A binder for the Aeromonas type III secretion system chaperone faced a surface of mixed chemistry. Leucines and aromatic rings on the target's helices lay beside charged side chains, amides and exposed loop backbone. Covering nonpolar groups is generally favorable, but polar groups that lose their water need new partners.

Target sequence: MDLNSRLTRLASQLDANQLNQLSADEWLLLTEDELALQLTRTGTSTSTSTSTSTSTSMVLACCPDDLELDTRWMPLLLSYNGLLTTTGGVVMGLTSNQRLLMQLPVTIADDEALASVTHNFLQLVREWQQRLMQPCQTATPARHSMTMISAIKG

Starting minibinder, 91 residues long: MSEEEKEQLEEDLNFLMLMIIKNMEIIAYQRGMDKLKGEPLKEFLKEVEILEKQFEEYLEKLKKYGLKPKEEYVKKYEEFMKRVEKVKKRN

Folding the sequences together gives this model.
């Protein structure tokens, strides 16, 4: 079964509104709750014949929201990235528009594993979306120490 | 530390604990935890050990500041660790 057919089936399993192929190696999956999941093929194990690869390397990428990241979240985001050896490979970054970008490189041997990993990745994106939508407790949380409350305001 | 700063710290630490649980699930699916044997299982258990230490460090930090873990997250962590023990025993 080719990758397009596998990704179409994945989109159905996720109840996605839309799956669009953007290029030979790039797809955009729009979830029902309006997350835009980009899937990029980064490697194949295909032979020289008509067979599809028995494993596929991909990067899953999603921005939890469309807003420029408030830098007050950097300590939490850096703490999360500090788990990197144990995040399962999820990495936090920024787009060129300074939006939070979450990426997960995967190598998937079968459709069940692809569906499970993708589902869990999107749940992680949704957890961050919910976290980032909460207002900060302080009016101007700057990079000042945790023991300083309002030294910079003025 | 103000009450608002304590609430923020408690929320952040609990959120990172939830993130560790989610990372455990991702790794479990990527590795096919229920089918692991031999050297792949040993490597997986080393990864779990690191996550376990990280989770417990955050629990200790909550305790140090007089803050509470969310019981839901501790329960999910314990449930995951029970699954890991089943896999260890089957080997």
């Amino acid at each position: 079964m080719d990758l397009n057919s596998r990704l179409t089936r994945l989109a159905s399993q996720l109840d996605a509104n839309q799956l669009n192929q953007l290029s030979a190696d790039e797809w955009l999956l729009l979830t029902e709750d309006e997350l835009a999941l980009q899937l990029t093929r980064t490697g194949t194990s295909t032979s020289t014949s008509t067979s599809t690869s028995t494993s596929t390397s991909m990067v899953l990428a999603c921005c939890p929201d469309d807003l420029e990241l408030d830098t007050r979240w950097m300590p939490l985001l850096l703490s999360y990235n500090g788990l990197l050896t144990t995040t399962g490979g999820v990495v936090m970054g920024l787009t060129s528009n300074q939006r939070l970008l979450m990426q997960l490189p995967v190598t998937i041997a079968d459709d069940e594993a692809l569906a499970s990993v993708t589902h869990n990745f999107l749940q992680l994106v949704r957890e961050w979306q919910q976290r980032l939508m909460q207002p900060c407790q302080t009016a101007t949380p700057a990079r000042h120490s945790m023991t300083m409350i309002s030294a910079i305001k003025g | 530390m103000s009450e608002e700063e304590k609430e923020q710290l408690e929320e952040d630490l609990n959120f990172l604990m939830l993130m560790i649980i989610k990372n455990m699930e991702i790794i479990a699916y990527q590795r096919g935890m229920d089918k692991l044997k031999g050297e792949p299982l040993k490597e997986f258990l080393k990864e779990v050990e690191i996550l376990e230490k990280q989770f417990e460090e955050y629990l200790e930090k909550l305790k140090k500041y007089g803050l509470k873990p969310k019981e839901e997250y501790v329960k999910k962590y314990e449930e995951f660790m029970k699954r890991v023990e089943k896999v260890k025993k089957r080997n």

All structures and effects on binding described here were computed, and none was tested by experiment. The binder engaged the target mainly through its first helix. Each mutant was made from the best design so far, the incumbent, and compared with it. Residues belong to the binder unless identified as the target's.

The first mutant combined F15->I and L16->Q in the first helix. F15 had rested against target L76, E127, W128 and R131, and L16 against target L76, S79 and Y80. Predicted binding was much weaker. No reliable bound arrangement emerged, perhaps because losing a ring and adding an amide left this largely nonpolar patch poorly covered.

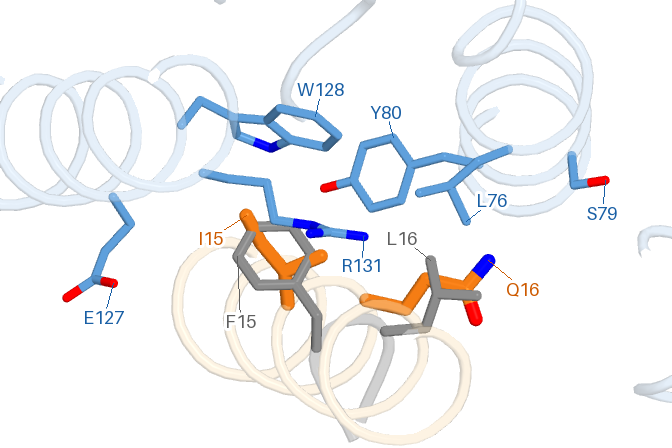
F15->I and L16->Q near target L76, Y80 and W128, with old side chains gray, new ones orange and target residues blue. Each close-up shows one of several predicted models, with close polar atoms joined by dashes; the text follows the consensus of the predictions, so the two can differ.

E11->N shortened a side chain that grazed target R131, while F15->V replaced the ring lying between target L76 and W128. The predicted effect was strongly negative. The binder shifted, and V15 reached target W128 and R131 but not L76 or E127. Valine, small and a poor helix former, probably filled the space badly, although E11->N may have contributed.

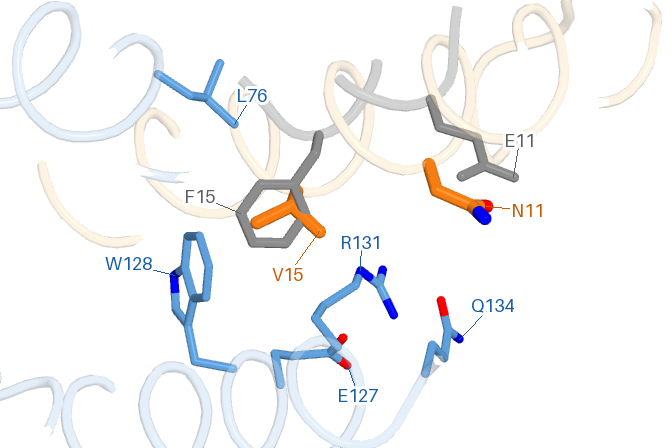
F15->V and E11->N beside target L76, E127, W128 and R131.

The next mutant carried E7->D, Q8->F, E11->N and, in the second helix, Q54->R. Q8 had contacted target Q137 and Q54 target L83, while E7 and E11 only brushed target Q137 and R131, respectively. The set was predicted to be tolerated, with no clear gain, and was not kept. F8 spread over target P135, C136 and Q137, and R54 still met target L83, suggesting that these peripheral positions accepted varied chemistry.

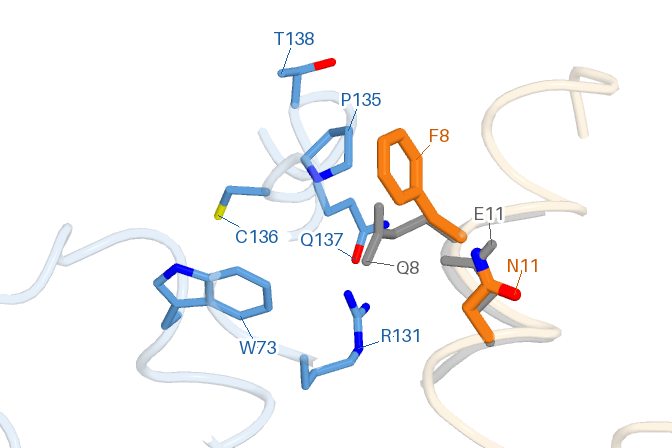
Q8->F and E11->N with target R131, P135, C136 and Q137.

D12->E, F15->Y, N23->H and Y29->H ran along the first helix. Near the F15 ring, D12 had touched target L76 and formed a salt bridge with target R131; N23 had hydrogen-bonded to target Y80, and Y29 had lain on target S116 and N120. The modelled interaction became far weaker. The complex was too uncertain to show which change in length or polarity mattered.

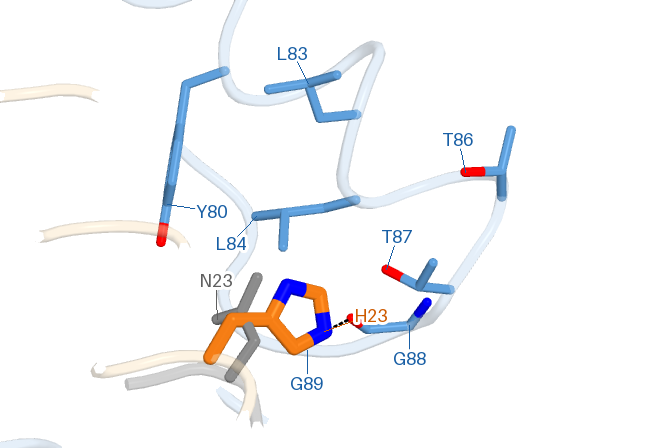
N23->H near target Y80, L83, T86 and G88.

M19->W, I20->N, K22->N and Q30->Y came together. M19 had nestled among target Y80, L124, E127 and W128, I20 and K22 had met target L83 and L124, respectively, and Q30 had hydrogen-bonded to the backbone of target G88. The combination was predicted to be severely damaging, and the binder had no convincing placement. A rigid indole may have crowded space that suited flexible methionine, while the asparagines offered less nonpolar surface.

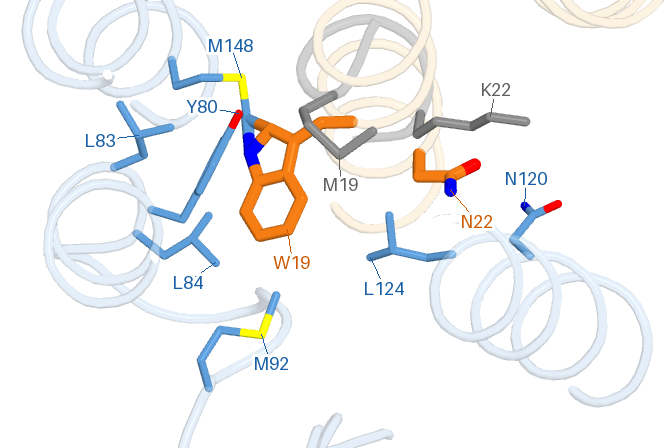
M19->W and K22->N among target Y80, L84, N120 and L124.

E5->K changed a residue with no lasting target contact, and N23->P replaced the hydrogen-bond partner of target Y80. The pair was expected to reduce affinity greatly. No dependable complex was found; proline, which lacks a backbone amide hydrogen, plausibly disrupted the first helix.

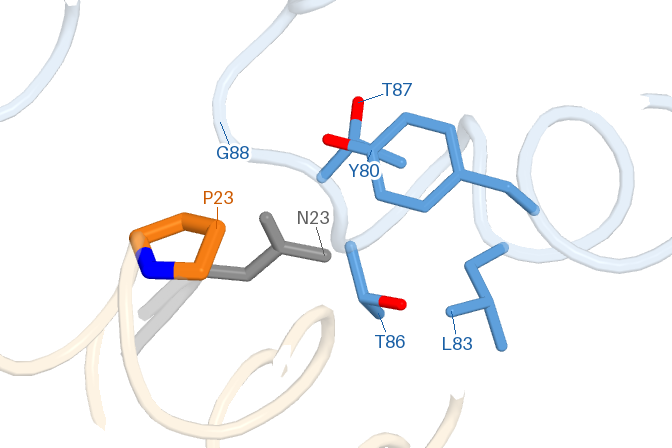
N23->P, laid onto the earlier design's pose, near target Y80, L83 and T87.

E7->Q, D12->E, F15->L and M19->A altered a glancing contact with target Q137, the salt bridge to target R131 and the packing around target W128. Predicted binding fell sharply. The new contacts could not be trusted, but leucine and alanine probably supplied too little bulk at the center of the interface.

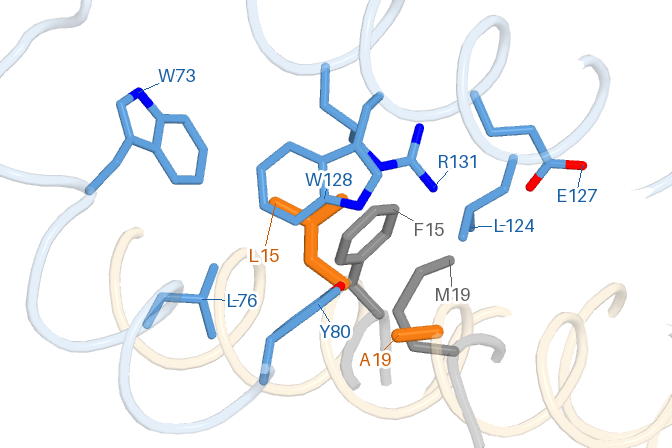
F15->L and M19->A facing target L76, Y80, L124 and W128.

E4->R and D12->S followed, where E4 had leaned on target Q137 and D12 had engaged target L76 and R131. The modelled interaction weakened markedly. R4 only skimmed target Q137, and S12 target R131. Serine offered neither a charge nor much packing surface, a likely cost, though the charge reversal at position 4 was not tested separately.

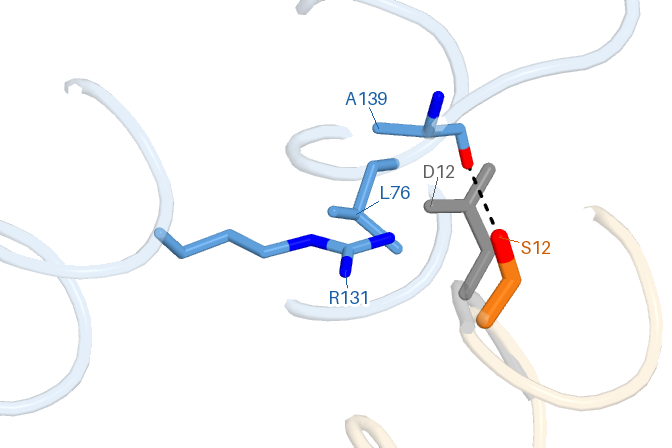
D12->S beside target L76, R131 and A139.

Another mutant joined E5->Y, Q8->R, E11->P and L18->F. E5 had lacked a steady partner, Q8 had met target Q137, E11 had grazed target R131, and L18 had rested on target E127. The predicted effect was heavily negative, with no well-defined binding position. Proline within the helix was again a reasonable suspect, among several.

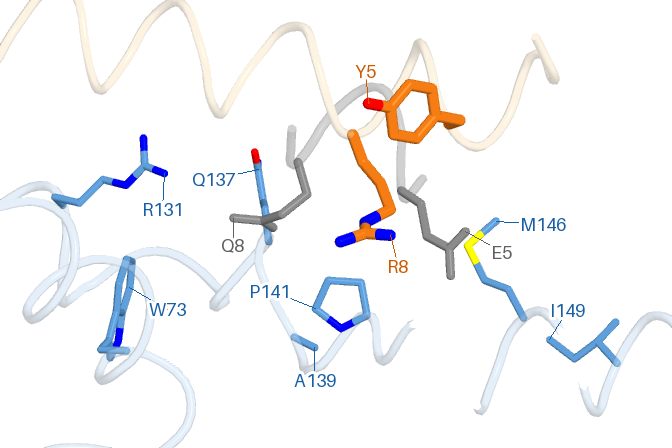
Q8->R and E5->Y near target W73, R131, Q137 and P141.

E5->M, at a position free of the target, accompanied F15->Q, N23->M and Q30->Y, which replaced the ring on target W128 and the hydrogen-bond partners of target Y80 and G88. Predicted binding was weaker. The binder sat differently: Q15 brushed target S79 and L83, M23 met target L84, and Y30 hydrogen-bonded to the backbone of target T87. These contacts apparently did not repay the loss of the original ones.

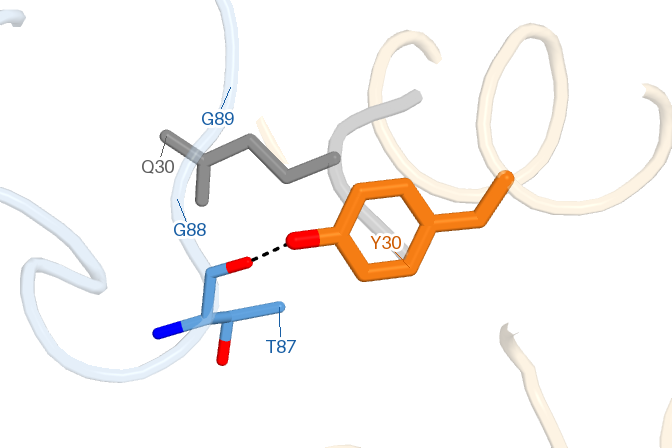
Q30->Y near target T87, G88 and G89, with the old binder laid onto the new pose.

S2->G, E11->D, I27->N and Q30->Y were tried next. S2 and I27 had made no persistent contact, E11 had lightly touched target R131, and Q30 had bonded to target G88. This mutant was expected to have reduced affinity. Y30 reached target V117 and hydrogen-bonded to the backbone of target T107, while N27 grazed target T87 and G88. However, N23 lost its bond to target Y80 and Y29 left target N120, which may have outweighed the gains.

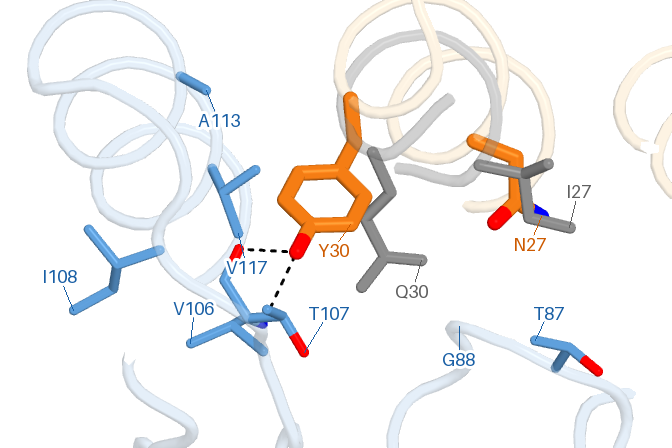
Q30->Y and I27->N with target T87, G88, T107 and V117.

E11->K, F15->Y, L18->F and M19->V changed the helical face that had lain against target L124, E127, W128 and R131. They were predicted to be highly damaging. With no credible complex to inspect, poor fit of the larger side chains and repulsion between K11 and target R131 remained only possibilities.

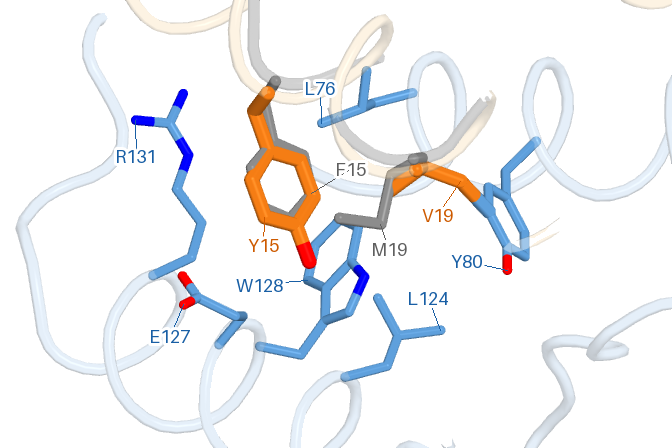
F15->Y and M19->V against target Y80, L124, E127 and W128.

Q8->A and D12->I replaced contacts with target Q137, L76 and R131, while I27->Y and the second-helix substitution L51->M changed residues without steady partners. The modelled interaction became much weaker. The binder's position was unresolved, so contacts could not explain the result.

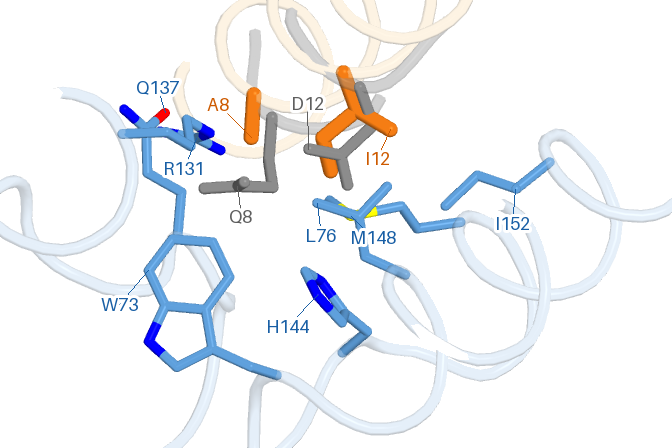
D12->I and Q8->A near target L76, R131 and Q137.

F15->L and M19->V changed only the two residues that had shared target W128 and E127. The predicted effect was negative. In a shifted complex, L15 retained target W128 and R131, and V19 touched target Y80, L84 and L124 but not W128. Both remained hydrophobic, so size and shape probably mattered as well. The starting design was still the incumbent.

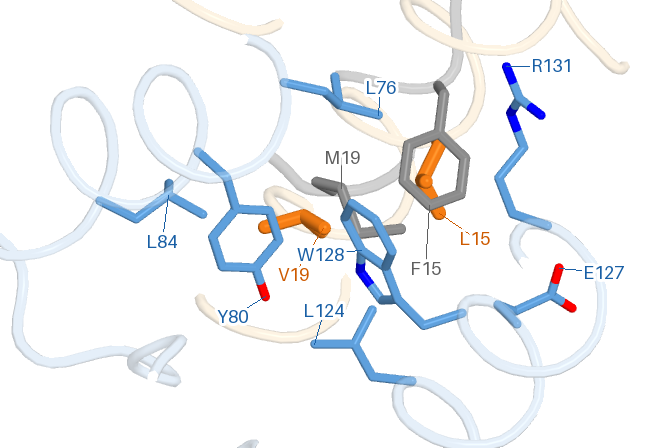
M19->V and F15->L among target Y80, L84, W128 and R131.

D12->L replaced the salt-bridge partner of target R131, and I26->N a residue loosely adjoining target G88, V90, N120 and L124. Predicted binding was much stronger, and this mutant became the incumbent. L12 packed against target L76, M148 and I152, while N26 touched target L104 and hydrogen-bonded to target N120 and the backbone of target G88. As the binder shifted, K22 and N23 gained hydrogen bonds to target N120 and T86, respectively. Leucine seemingly traded charge pairing for nonpolar burial while asparagine satisfied polar groups, but neither substitution could be credited alone.

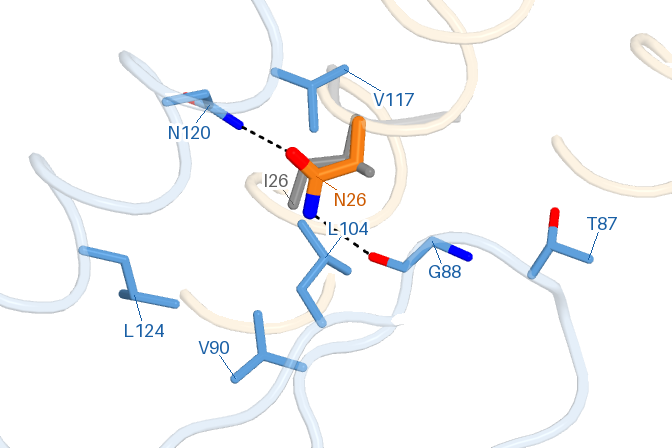
I26->N amid target G88, L104 and N120.

On this background, L12->D reverted the residue touching target L76, M148 and I152, and Y29->H changed the ring covering target S116, V117 and N120. The pair was expected to reduce affinity substantially and was discarded. D12 regained its salt bridge and H29 hydrogen-bonded to target N120, but K22 and N23 lost their new bonds. Reduced packing at both substituted positions may also have contributed.

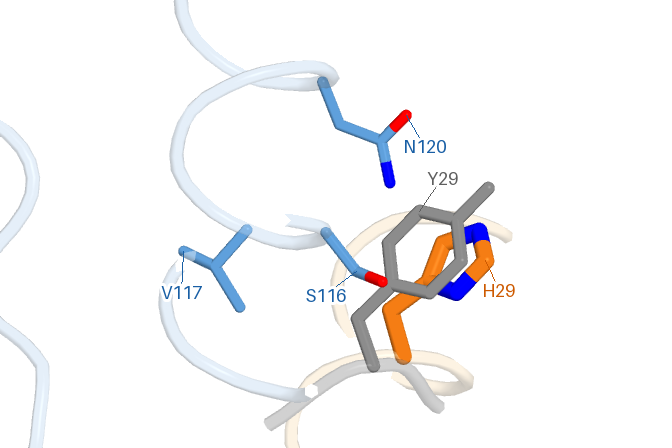
Y29->H beside target S116, V117 and N120.

Y29->H, on the same target patch, was then paired with K61->I in the second helix, where lysine had hydrogen-bonded to the backbone of target A151 and I152. The modelled interaction grew far weaker, and the incumbent stood. H29 touched target S116 and V117 but not N120, and I61 rested on target A151 and I152 without hydrogen bonds. Either loss could have been responsible.

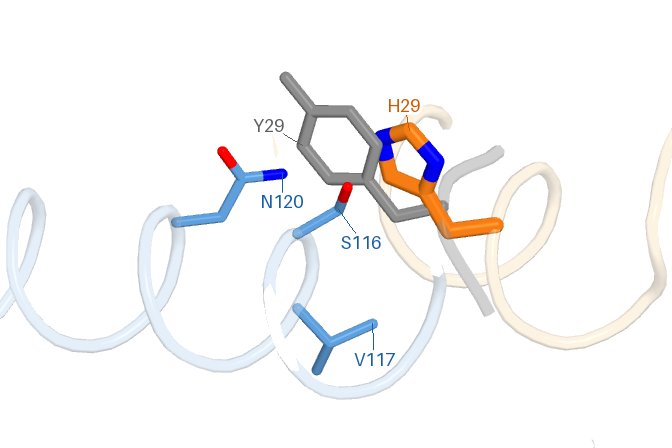
Y29->H with target S116, V117 and N120.

L12->D and Y29->H were also combined with K22->Y and G32->K. L12 and Y29 had made the packing contacts described above, K22 had bonded to target N120 and leaned on target L124, and G32, in the loop after the first helix, had no steady partner. The set was predicted to be advantageous and was adopted. Y22 lay along target N120, Q123, L124 and E127, hydrogen-bonding to target E127 and making a backbone hydrogen bond with target N120. K32 formed a salt bridge with target D110, as D12 did with target R131. Because L12->D and Y29->H together had fared badly, the recovery belonged jointly to K22->Y and G32->K, probably through broader packing and the added charge pair.

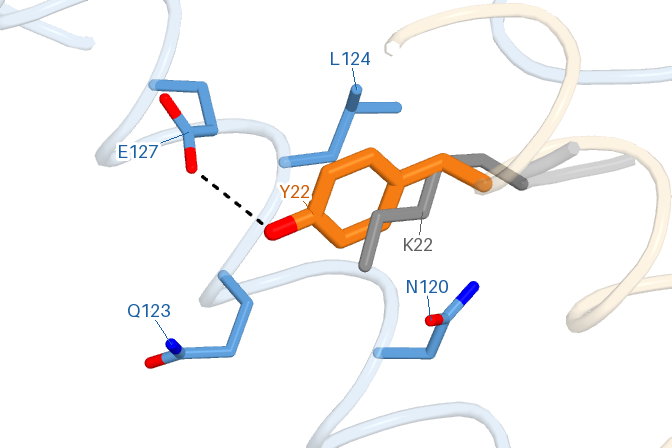
K22->Y alongside target N120, Q123, L124 and E127.

This last mutant was the best design overall, with predicted binding much stronger than at the start and a confidently modelled interface. It carried K22->Y, I26->N, Y29->H and G32->K, position 12 having returned to aspartate.

Final sequence: MSEEEKEQLEEDLNFLMLMIIYNMENIAHQRKMDKLKGEPLKEFLKEVEILEKQFEEYLEKLKKYGLKPKEEYVKKYEEFMKRVEKVKKRN

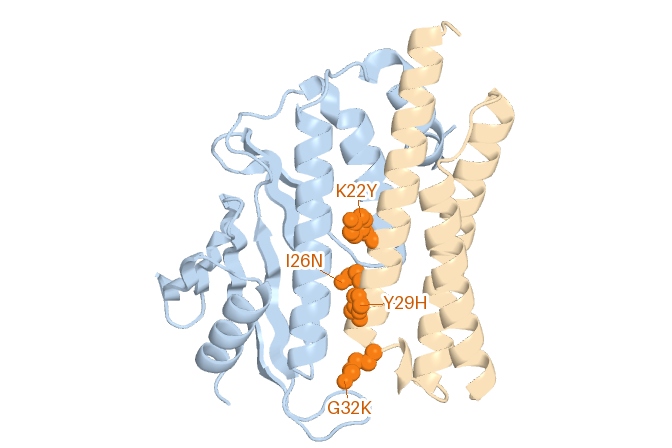
The whole final complex, with the target pale blue, the binder pale orange and side chains that differ from the start as orange spheres.

The predictions favored a helix with a hydrophobic center: aromatic F15 and flexible M19 against target W128, L16 against target L76 and Y80, and I20 on target L83. Position 12 appeared in improved designs either as aspartate, pairing with target R131, or as leucine, reaching target M148 and I152. Farther along, the favored side chains combined packing with polar chemistry: tyrosine at 22 beside target E127, a small amide at 26 near target L104, and a positive charge at 32 opposite target D110. Each of these arrived with other substitutions, so its individual worth remained uncertain, and histidine at 29 was carried along without evidence of benefit. The predictions disfavored mutants that replaced F15 or M19, put proline in the first helix, or placed glutamate, serine or isoleucine at 12 or tyrosine at 30.